# Designing a minibinder for a Nudix hydrolase domain

The target is a Nudix hydrolase domain-containing protein from Micromonosporaceae.

Target sequence: MPPTAGTVPLGCLAMNARVDTRIAGVILVDGAGRLLLQLRDGNTRVDPHRWCLPGGHVDEGEDFLAAAHRELGEETGLKVDELTLFTQELLPSAKFPGAVGEFAIFYAATDATDEDVVCGEGAAMRFVDRAAVAGLEFGAAYAQVVPRFLASAQYQALVSA

Starting binder: QKEYTIATEEEMEETKERIVREFEELLEEAKGKAFVYNLNLIFTYKGETLRVIAEVSSVEQLKNILELAFRILRKRAQ

The predicted pose of the binder on its target:
Amino acid sequence: MPPTAGTVPLGCLAMNARVDTRIAGVILVDGAGRLLLQLRDGNTRVDPHRWCLPGGHVDEGEDFLAAAHRELGEETGLKVDELTLFTQELLPSAKFPGAVGEFAIFYAATDATDEDVVCGEGAAMRFVDRAAVAGLEFGAAYAQVVPRFLASAQYQALVSA
Amino acid sequence: QKEYTIATEEEMEETKERIVREFEELLEEAKGKAFVYNLNLIFTYKGETLRVIAEVSSVEQLKNILELAFRILRKRAQ
Repeated sequence: MPPTAGTVPLGCLAMNARVDTRIAGVILVDGAGRLLLQLRDGNTRVDPHRWCLPGGHVDEGEDFLAAAHRELGEETGLKVDELTLFTQELLPSAKFPGAVGEFAIFYAATDATDEDVVCGEGAAMRFVDRAAVAGLEFGAAYAQVVPRFLASAQYQALVSA
Repeated sequence: QKEYTIATEEEMEETKERIVREFEELLEEAKGKAFVYNLNLIFTYKGETLRVIAEVSSVEQLKNILELAFRILRKRAQ
């Protein structure tokens, strides 16, 4: 039997579908309606060479909101006063084919610019124009969430303010 | 995408069984060829809602994802 795309043993998928992976992500929107996105480099185990959001795993004793603030600061050097929940769902995780995780995605407006960002990981992190987003290759979870955010009333409210 | 409104624990189990049965029928129609199904489900239970998006290629994987989803949904409903 030929291996499926992704080349991960199917038994491994079945054993790990119960993993309680919890991930917080953040969508910052600048004054021009651009989204702060991260391009992962080839040195990461998760989603190499793919676009994603600032974020990461929720630590022991931490809730999603606290993790979102912590990861934003660690990965970008940016802080915001308030993050608002956009969605909290089970989404594809890049740990292995068929993996899922619980993702909570928050958003906020920012006055920050590319020059304010201190990129701690990945190949790049910058504010990307909404028109360019469709041409980017995202990690599986972010491919689900980012287009929905751009089409959302929440995004429209931010850019209309 | 498919939406399920669940009122009781009994309905939750019945819903899981129905989803699995429908997937088994799709696997039979695939006649042993490589099969990946794009899952996009929304569950509502006692006012709490959870969306599940995943790629599924086996009955065991599907059952594990549904069990995780319902565990999360129960916890949110407490």

None of these binders has been made or tested; all structures and binding effects are predicted.

## The binder's second helix and third strand

Trial 1 makes the change N64R in the binder's second helix, where the asparagine rests against target R18. Is this variant predicted to bind more strongly than the starting design, our initial template?

Prediction: No, it appears comparable, and the template stays. R64 finds no lasting partner, while binder R71 gains a salt bridge to target D20. The contact with R18 may be dispensable, or the new bridge may offset its loss.

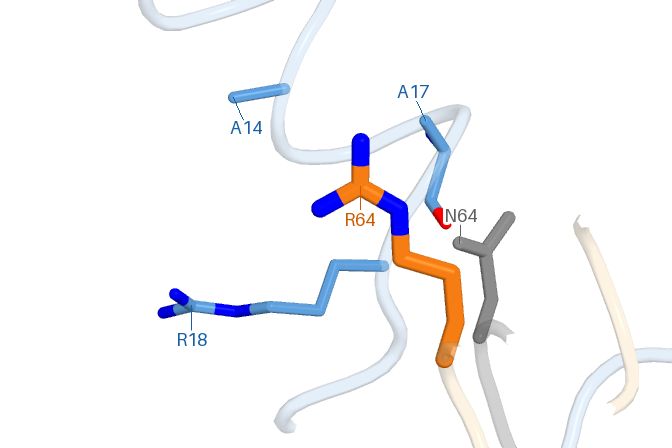
N64R beside target A14, A17 and R18, with the old side chain gray, the new one orange and target residues blue. These views use one predicted model apiece and draw its polar contacts as dashes; the text counts only contacts that most of the models share.

Trial 2 combines I53V and I72H. In the third strand, I53 forms a backbone hydrogen bond with target L90 and packs against target L91, P92 and Q144. In the helix, I72 lies against target L90 and E102. What is the computed binding outcome?

Prediction: A large reduction, with no reliable placement on the target. A shorter side chain at 53 and a more polar one at 72 could each weaken hydrophobic packing, but their effects cannot be separated.

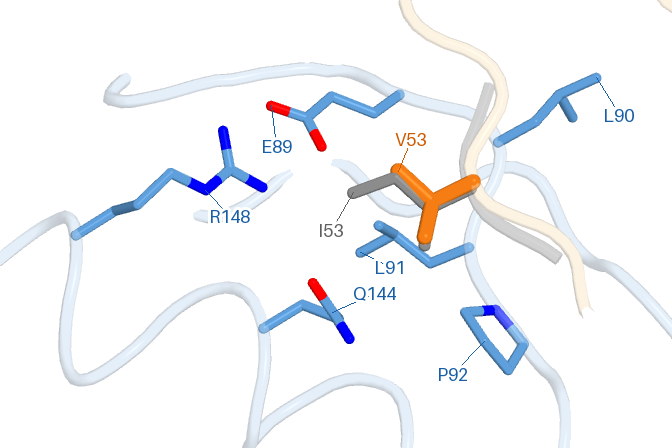
I53V, with the variant laid onto the earlier pose, among target E89, L90, L91, P92, Q144 and R148.

Trial 3 changes that same strand isoleucine alone, as I53A. Does this variant outperform the template in predicted binding?

Prediction: No, it underperforms. Alanine keeps the backbone bond and touches target Q144 but loses L91 and P92, and binder R76 comes away from target Q88. A methyl group is probably too small to cover this patch.

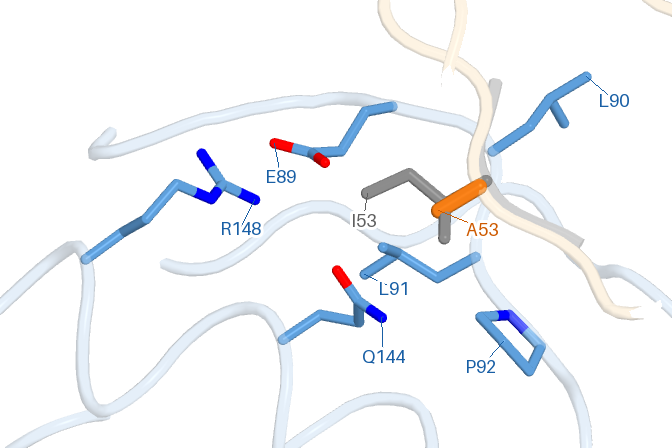
I53A with target E89, L90, L91, P92, Q144 and R148.

Trial 4 pairs A54L with L68Y. The strand's A54 only grazes target P92 and V100, and the helix's L68 packs against target L90. Can you tell me whether these changes improve the modelled affinity?

Prediction: No, affinity drops sharply, and no convincing complex forms. Both side chains grow, so crowding is plausible, though either could be responsible.

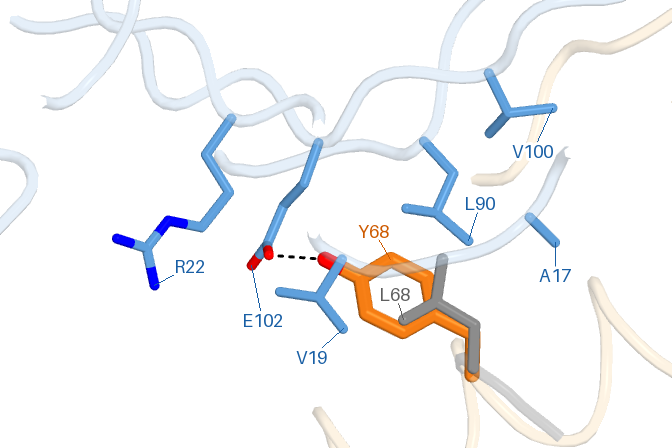
L68Y with target A17, V19, R22, L90, V100 and E102.

Trial 5 is V52W, at a strand valine that sits against target L90. True or false: relative to the template, this change is expected to favor binding.

Prediction: False; it would strongly disfavor binding, and the binder's placement becomes uncertain. Binder L50, L68 and I72 also gather around target L90, probably leaving no room for an indole ring.

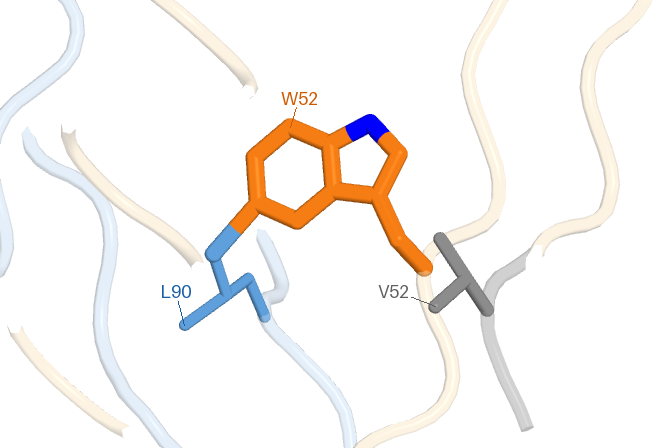
V52W beside target L90.

Trial 6 combines R51P and V52S, replacing that valine and its strand neighbor. R51 packs and forms a salt bridge with target E89, bonds backbone to backbone with target L90, and lies near the like-charged target R148. True or false: the pair would boost the computed affinity.

Prediction: False; affinity goes far down. P51 keeps the packing and a backbone bond, and S52 still touches L90, but the salt bridge is gone. The binder shifts, and its Q61 bonds to the backbone of target P97 instead of G98. Proline suits strands poorly and serine offers little hydrophobic surface, so both may contribute.

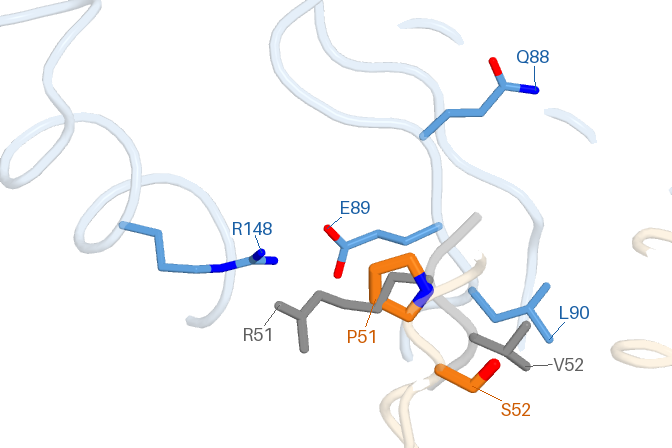
R51P and V52S with target Q88, E89, L90 and R148.

Trial 7 replaces only that salt-bridging arginine, with R51W. Is this variant predicted to bind more strongly?

Prediction: No, it appears to bind much more weakly. Tryptophan keeps the backbone bond and packs against target E89 and R148, but the pose moves. Removing the like-charge pairing seems not to repay losing the salt bridge and placing a bulky ring between charged residues.

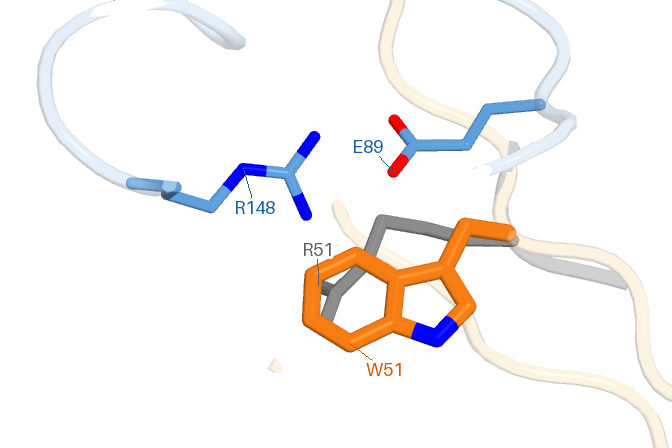
W51 and the arginine it replaces in R51W, with target E89 and R148.

## Around target G98 and V100

Trial 8 makes the change Q61N in the helix, where glutamine hydrogen-bonds to the backbone of target G98. What is the modelled binding outcome?

Prediction: An improvement, and this variant becomes the template. N61 keeps the hydrogen bond and also packs against G98 as the pose adjusts. The same amide on a side chain one carbon shorter may let the helix settle closer to this target loop.

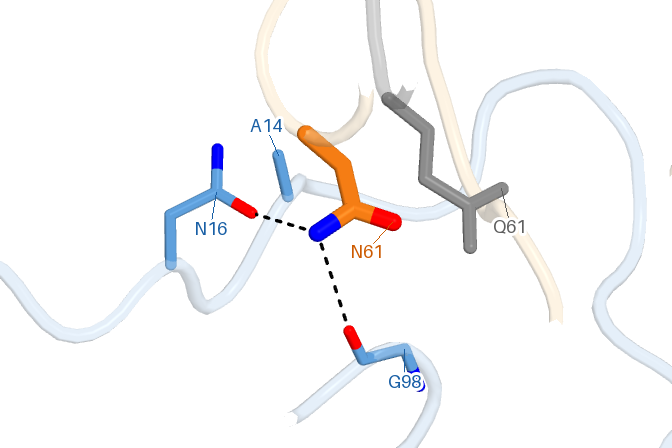
Q61N with target A14, N16 and G98.

Trial 9 is A54T, at the strand alanine that brushes target P92 and V100. Does it outperform the template in computed binding?

Prediction: No, it underperforms by a wide margin. Threonine packs against V100, but the binder moves and its I53 loses target P92. The branched side chain may wedge the strand away, which would fit a preference for a small residue here.

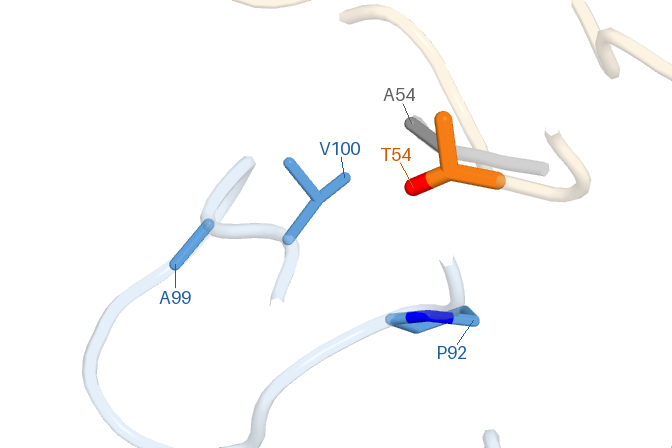
A54T with target P92, A99 and V100.

## The binder's loops and the ends of its second helix

Trial 10 makes the change G32L, at a loop glycine with no stable contact with the target. Would you say that it improves the predicted affinity?

Prediction: No, affinity drops. Leucine also makes no stable contact, and the pose shifts. The contacts do not explain the loss; the loop may need backbone angles that glycine adopts more easily.

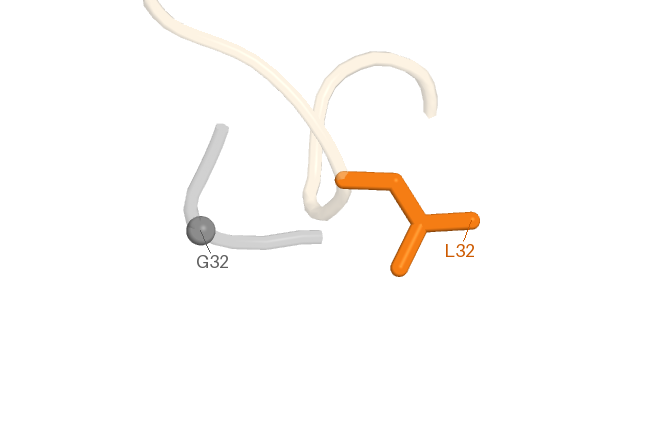
G32L, with the old binder laid onto the new pose and no target residue near enough to draw.

Trial 11 is A34L, in the same loop and likewise without a steady target partner. True or false: it is expected to favor binding over the template.

Prediction: False; binding would be essentially unaffected, so the change is not kept. The pose shifts, but leucine gains no lasting contact and presumably has room to spare.

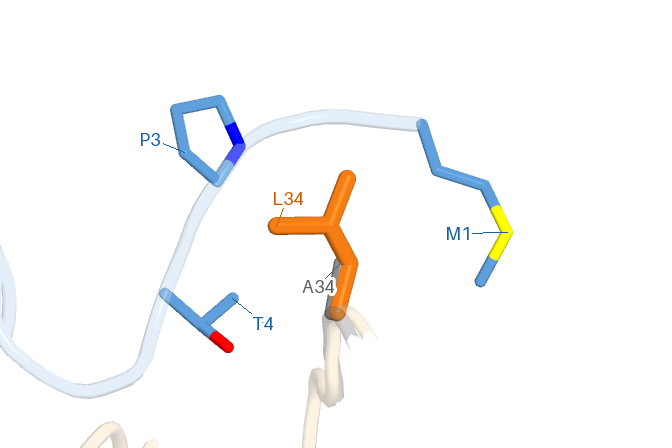
A34L near target M1, P3 and T4, with the old binder laid onto the new pose.

Trial 12 combines E60P and R76I at opposite ends of the helix. E60 has no regular target contact. R76 packs against target Q88, hydrogen-bonds to its backbone and forms a salt bridge with target E102. True or false: these changes would boost the modelled affinity.

Prediction: False; affinity falls steeply, and no dependable pose emerges. Isoleucine cannot make the arginine's polar bonds, and proline could disturb the helix beside binder N61, so the cause remains open.

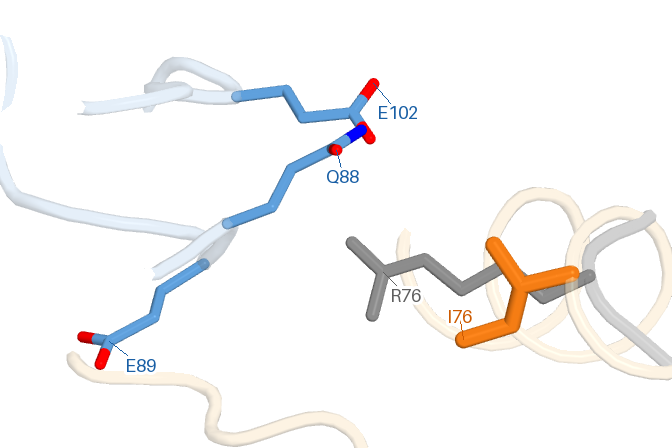
R76I, with the variant laid onto the earlier pose, beside target Q88, E89 and E102.

Trial 13 makes the change F35A, at a loop phenylalanine that does not consistently touch the target. Is this variant predicted to bind more strongly?

Prediction: No, it appears comparable, and the template stands. Alanine makes no steady contact either, so the ring seems to add little to the interface.

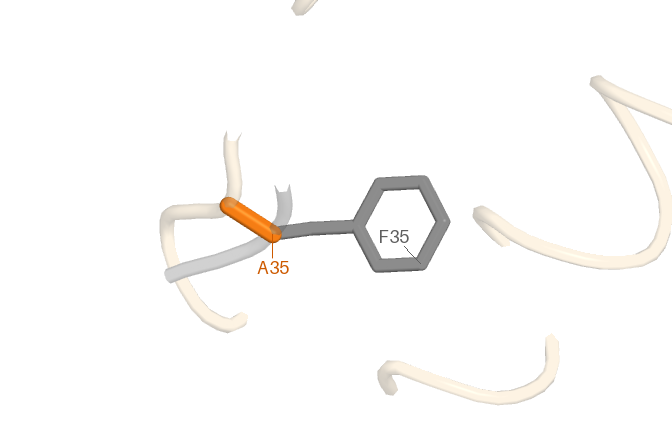
F35A, with the old binder laid onto the new pose and no target residue within drawing range.

Trial 14 pairs Y37E with N38P, at two loop positions that lack stable target contacts. What is the computed binding outcome?

Prediction: An improvement, and both changes join N61 in the template. E37 has no steady partner and P38 just grazes target Q144. However, the pose shifts, and binder S57 now packs against target P97 and hydrogen-bonds to its backbone. The benefit may be indirect, perhaps through a stiffer loop, but neither change can be credited alone.

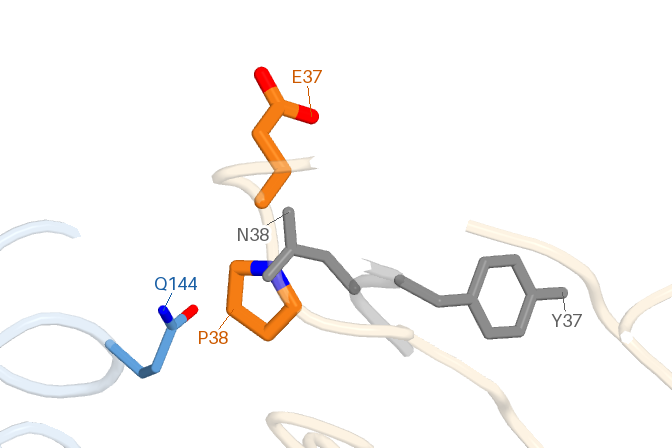
Y37E and N38P near target Q144, with the old binder laid onto the new pose.

Trial 15 combines A34P and E55P, both in loops. A34 has no lasting target contact, while E55 rests against target P92. Does this variant outperform the template in modelled binding?

Prediction: No, it underperforms badly. P34 gains no partner and P55 still meets P92, but binder S57 loses both interactions with target P97. Proline at 55 may force the nearby backbone out of position, though a role for P34 cannot be excluded.

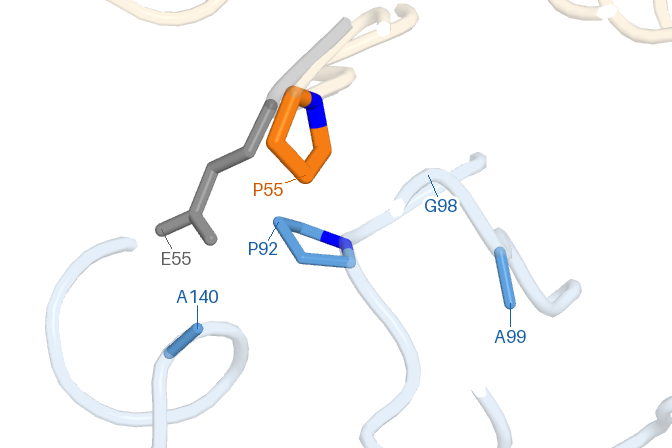
E55P with target P92, G98, A99 and A140.

## The strand and helix around target L90

Trial 16 is I53F, at the isoleucine that bonds to the backbone of target L90 and packs against target L91, P92 and Q144. Can you say whether it improves the expected affinity?

Prediction: No, affinity drops. Phenylalanine keeps all those contacts except P92, and binder S57 lets go of target P97. Since alanine also loses P92, this site seems to select for isoleucine's size and shape as well as its hydrophobicity.

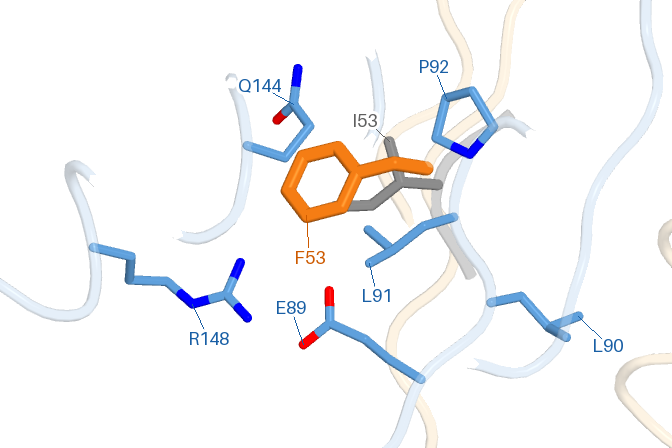
I53F with target E89, L90, L91, P92, Q144 and R148.

Trial 17 combines L68K and R76L in the helix. L68 packs against target L90, and R76 forms a salt bridge with target E102. True or false: relative to the template, the pair is predicted to favor binding.

Prediction: False; it would disfavor binding. K68 still touches L90 and adds a hydrogen bond to the backbone of target V19, while L76 loses the salt bridge and only skims target Q88. That loss, a charge beside the hydrophobic cluster, or both could outweigh the new bond.

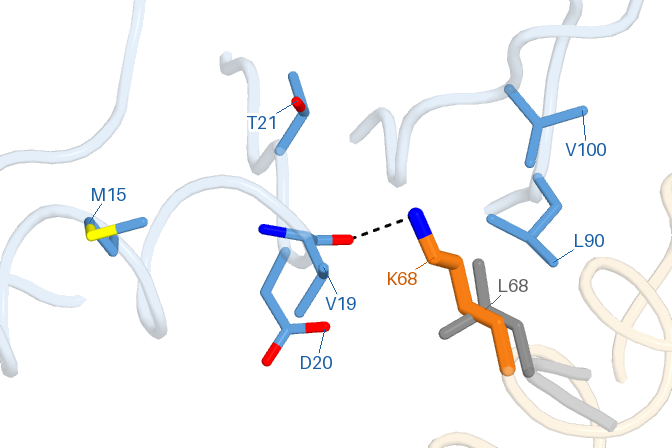
L68K with target M15, V19, D20, T21, L90 and V100.

## The whole interface

The best design comes from trial 14 and carries Y37E, N38P and Q61N. It is predicted to bind better than the starting design, with a confidently modelled interface.

Final binder: QKEYTIATEEEMEETKERIVREFEELLEEAKGKAFVEPLNLIFTYKGETLRVIAEVSSVENLKNILELAFRILRKRAQ

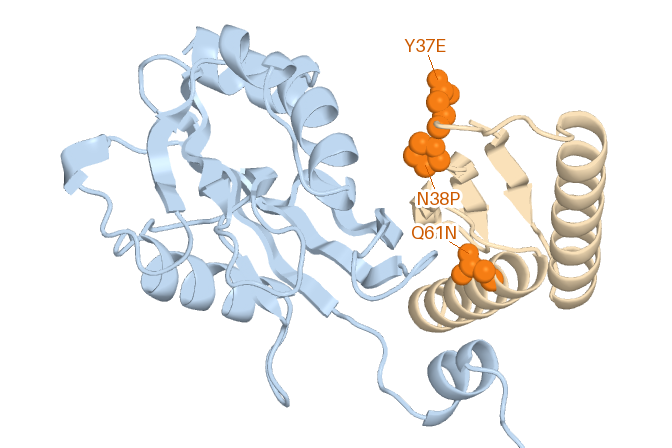
The final complex, with the target pale blue, the binder pale orange and the side chains that differ from the start as orange spheres.

The predictions favor a binder strand paired with the target's strand, through backbone bonds from binder R51 and I53 to target L90. Around that leucine they favor aliphatic side chains: binder L50, V52, L68 and I72, with I65 covering target V100. Position 53 does best with isoleucine, which reaches target L91, P92 and Q144, and position 54 with a small alanine.

At the edges, the models favor small polar residues facing the target's loop: binder S57 at target P97 and binder N61 at target G98, with binder E55 against target P92. Binder R71 and R76 form salt bridges with target D20 and E102. Arginine also fares best at binder position 51, although its salt bridge to target E89 is absent from the final model.

The predictions argue against aromatic bulk at binder positions 51 to 53, shrinking I53, enlarging A54 and replacing G32 with leucine. More tentatively, because those changes came in pairs, they discourage removing R76, making L68 or I72 more polar, and putting proline at 51, 55 or 60.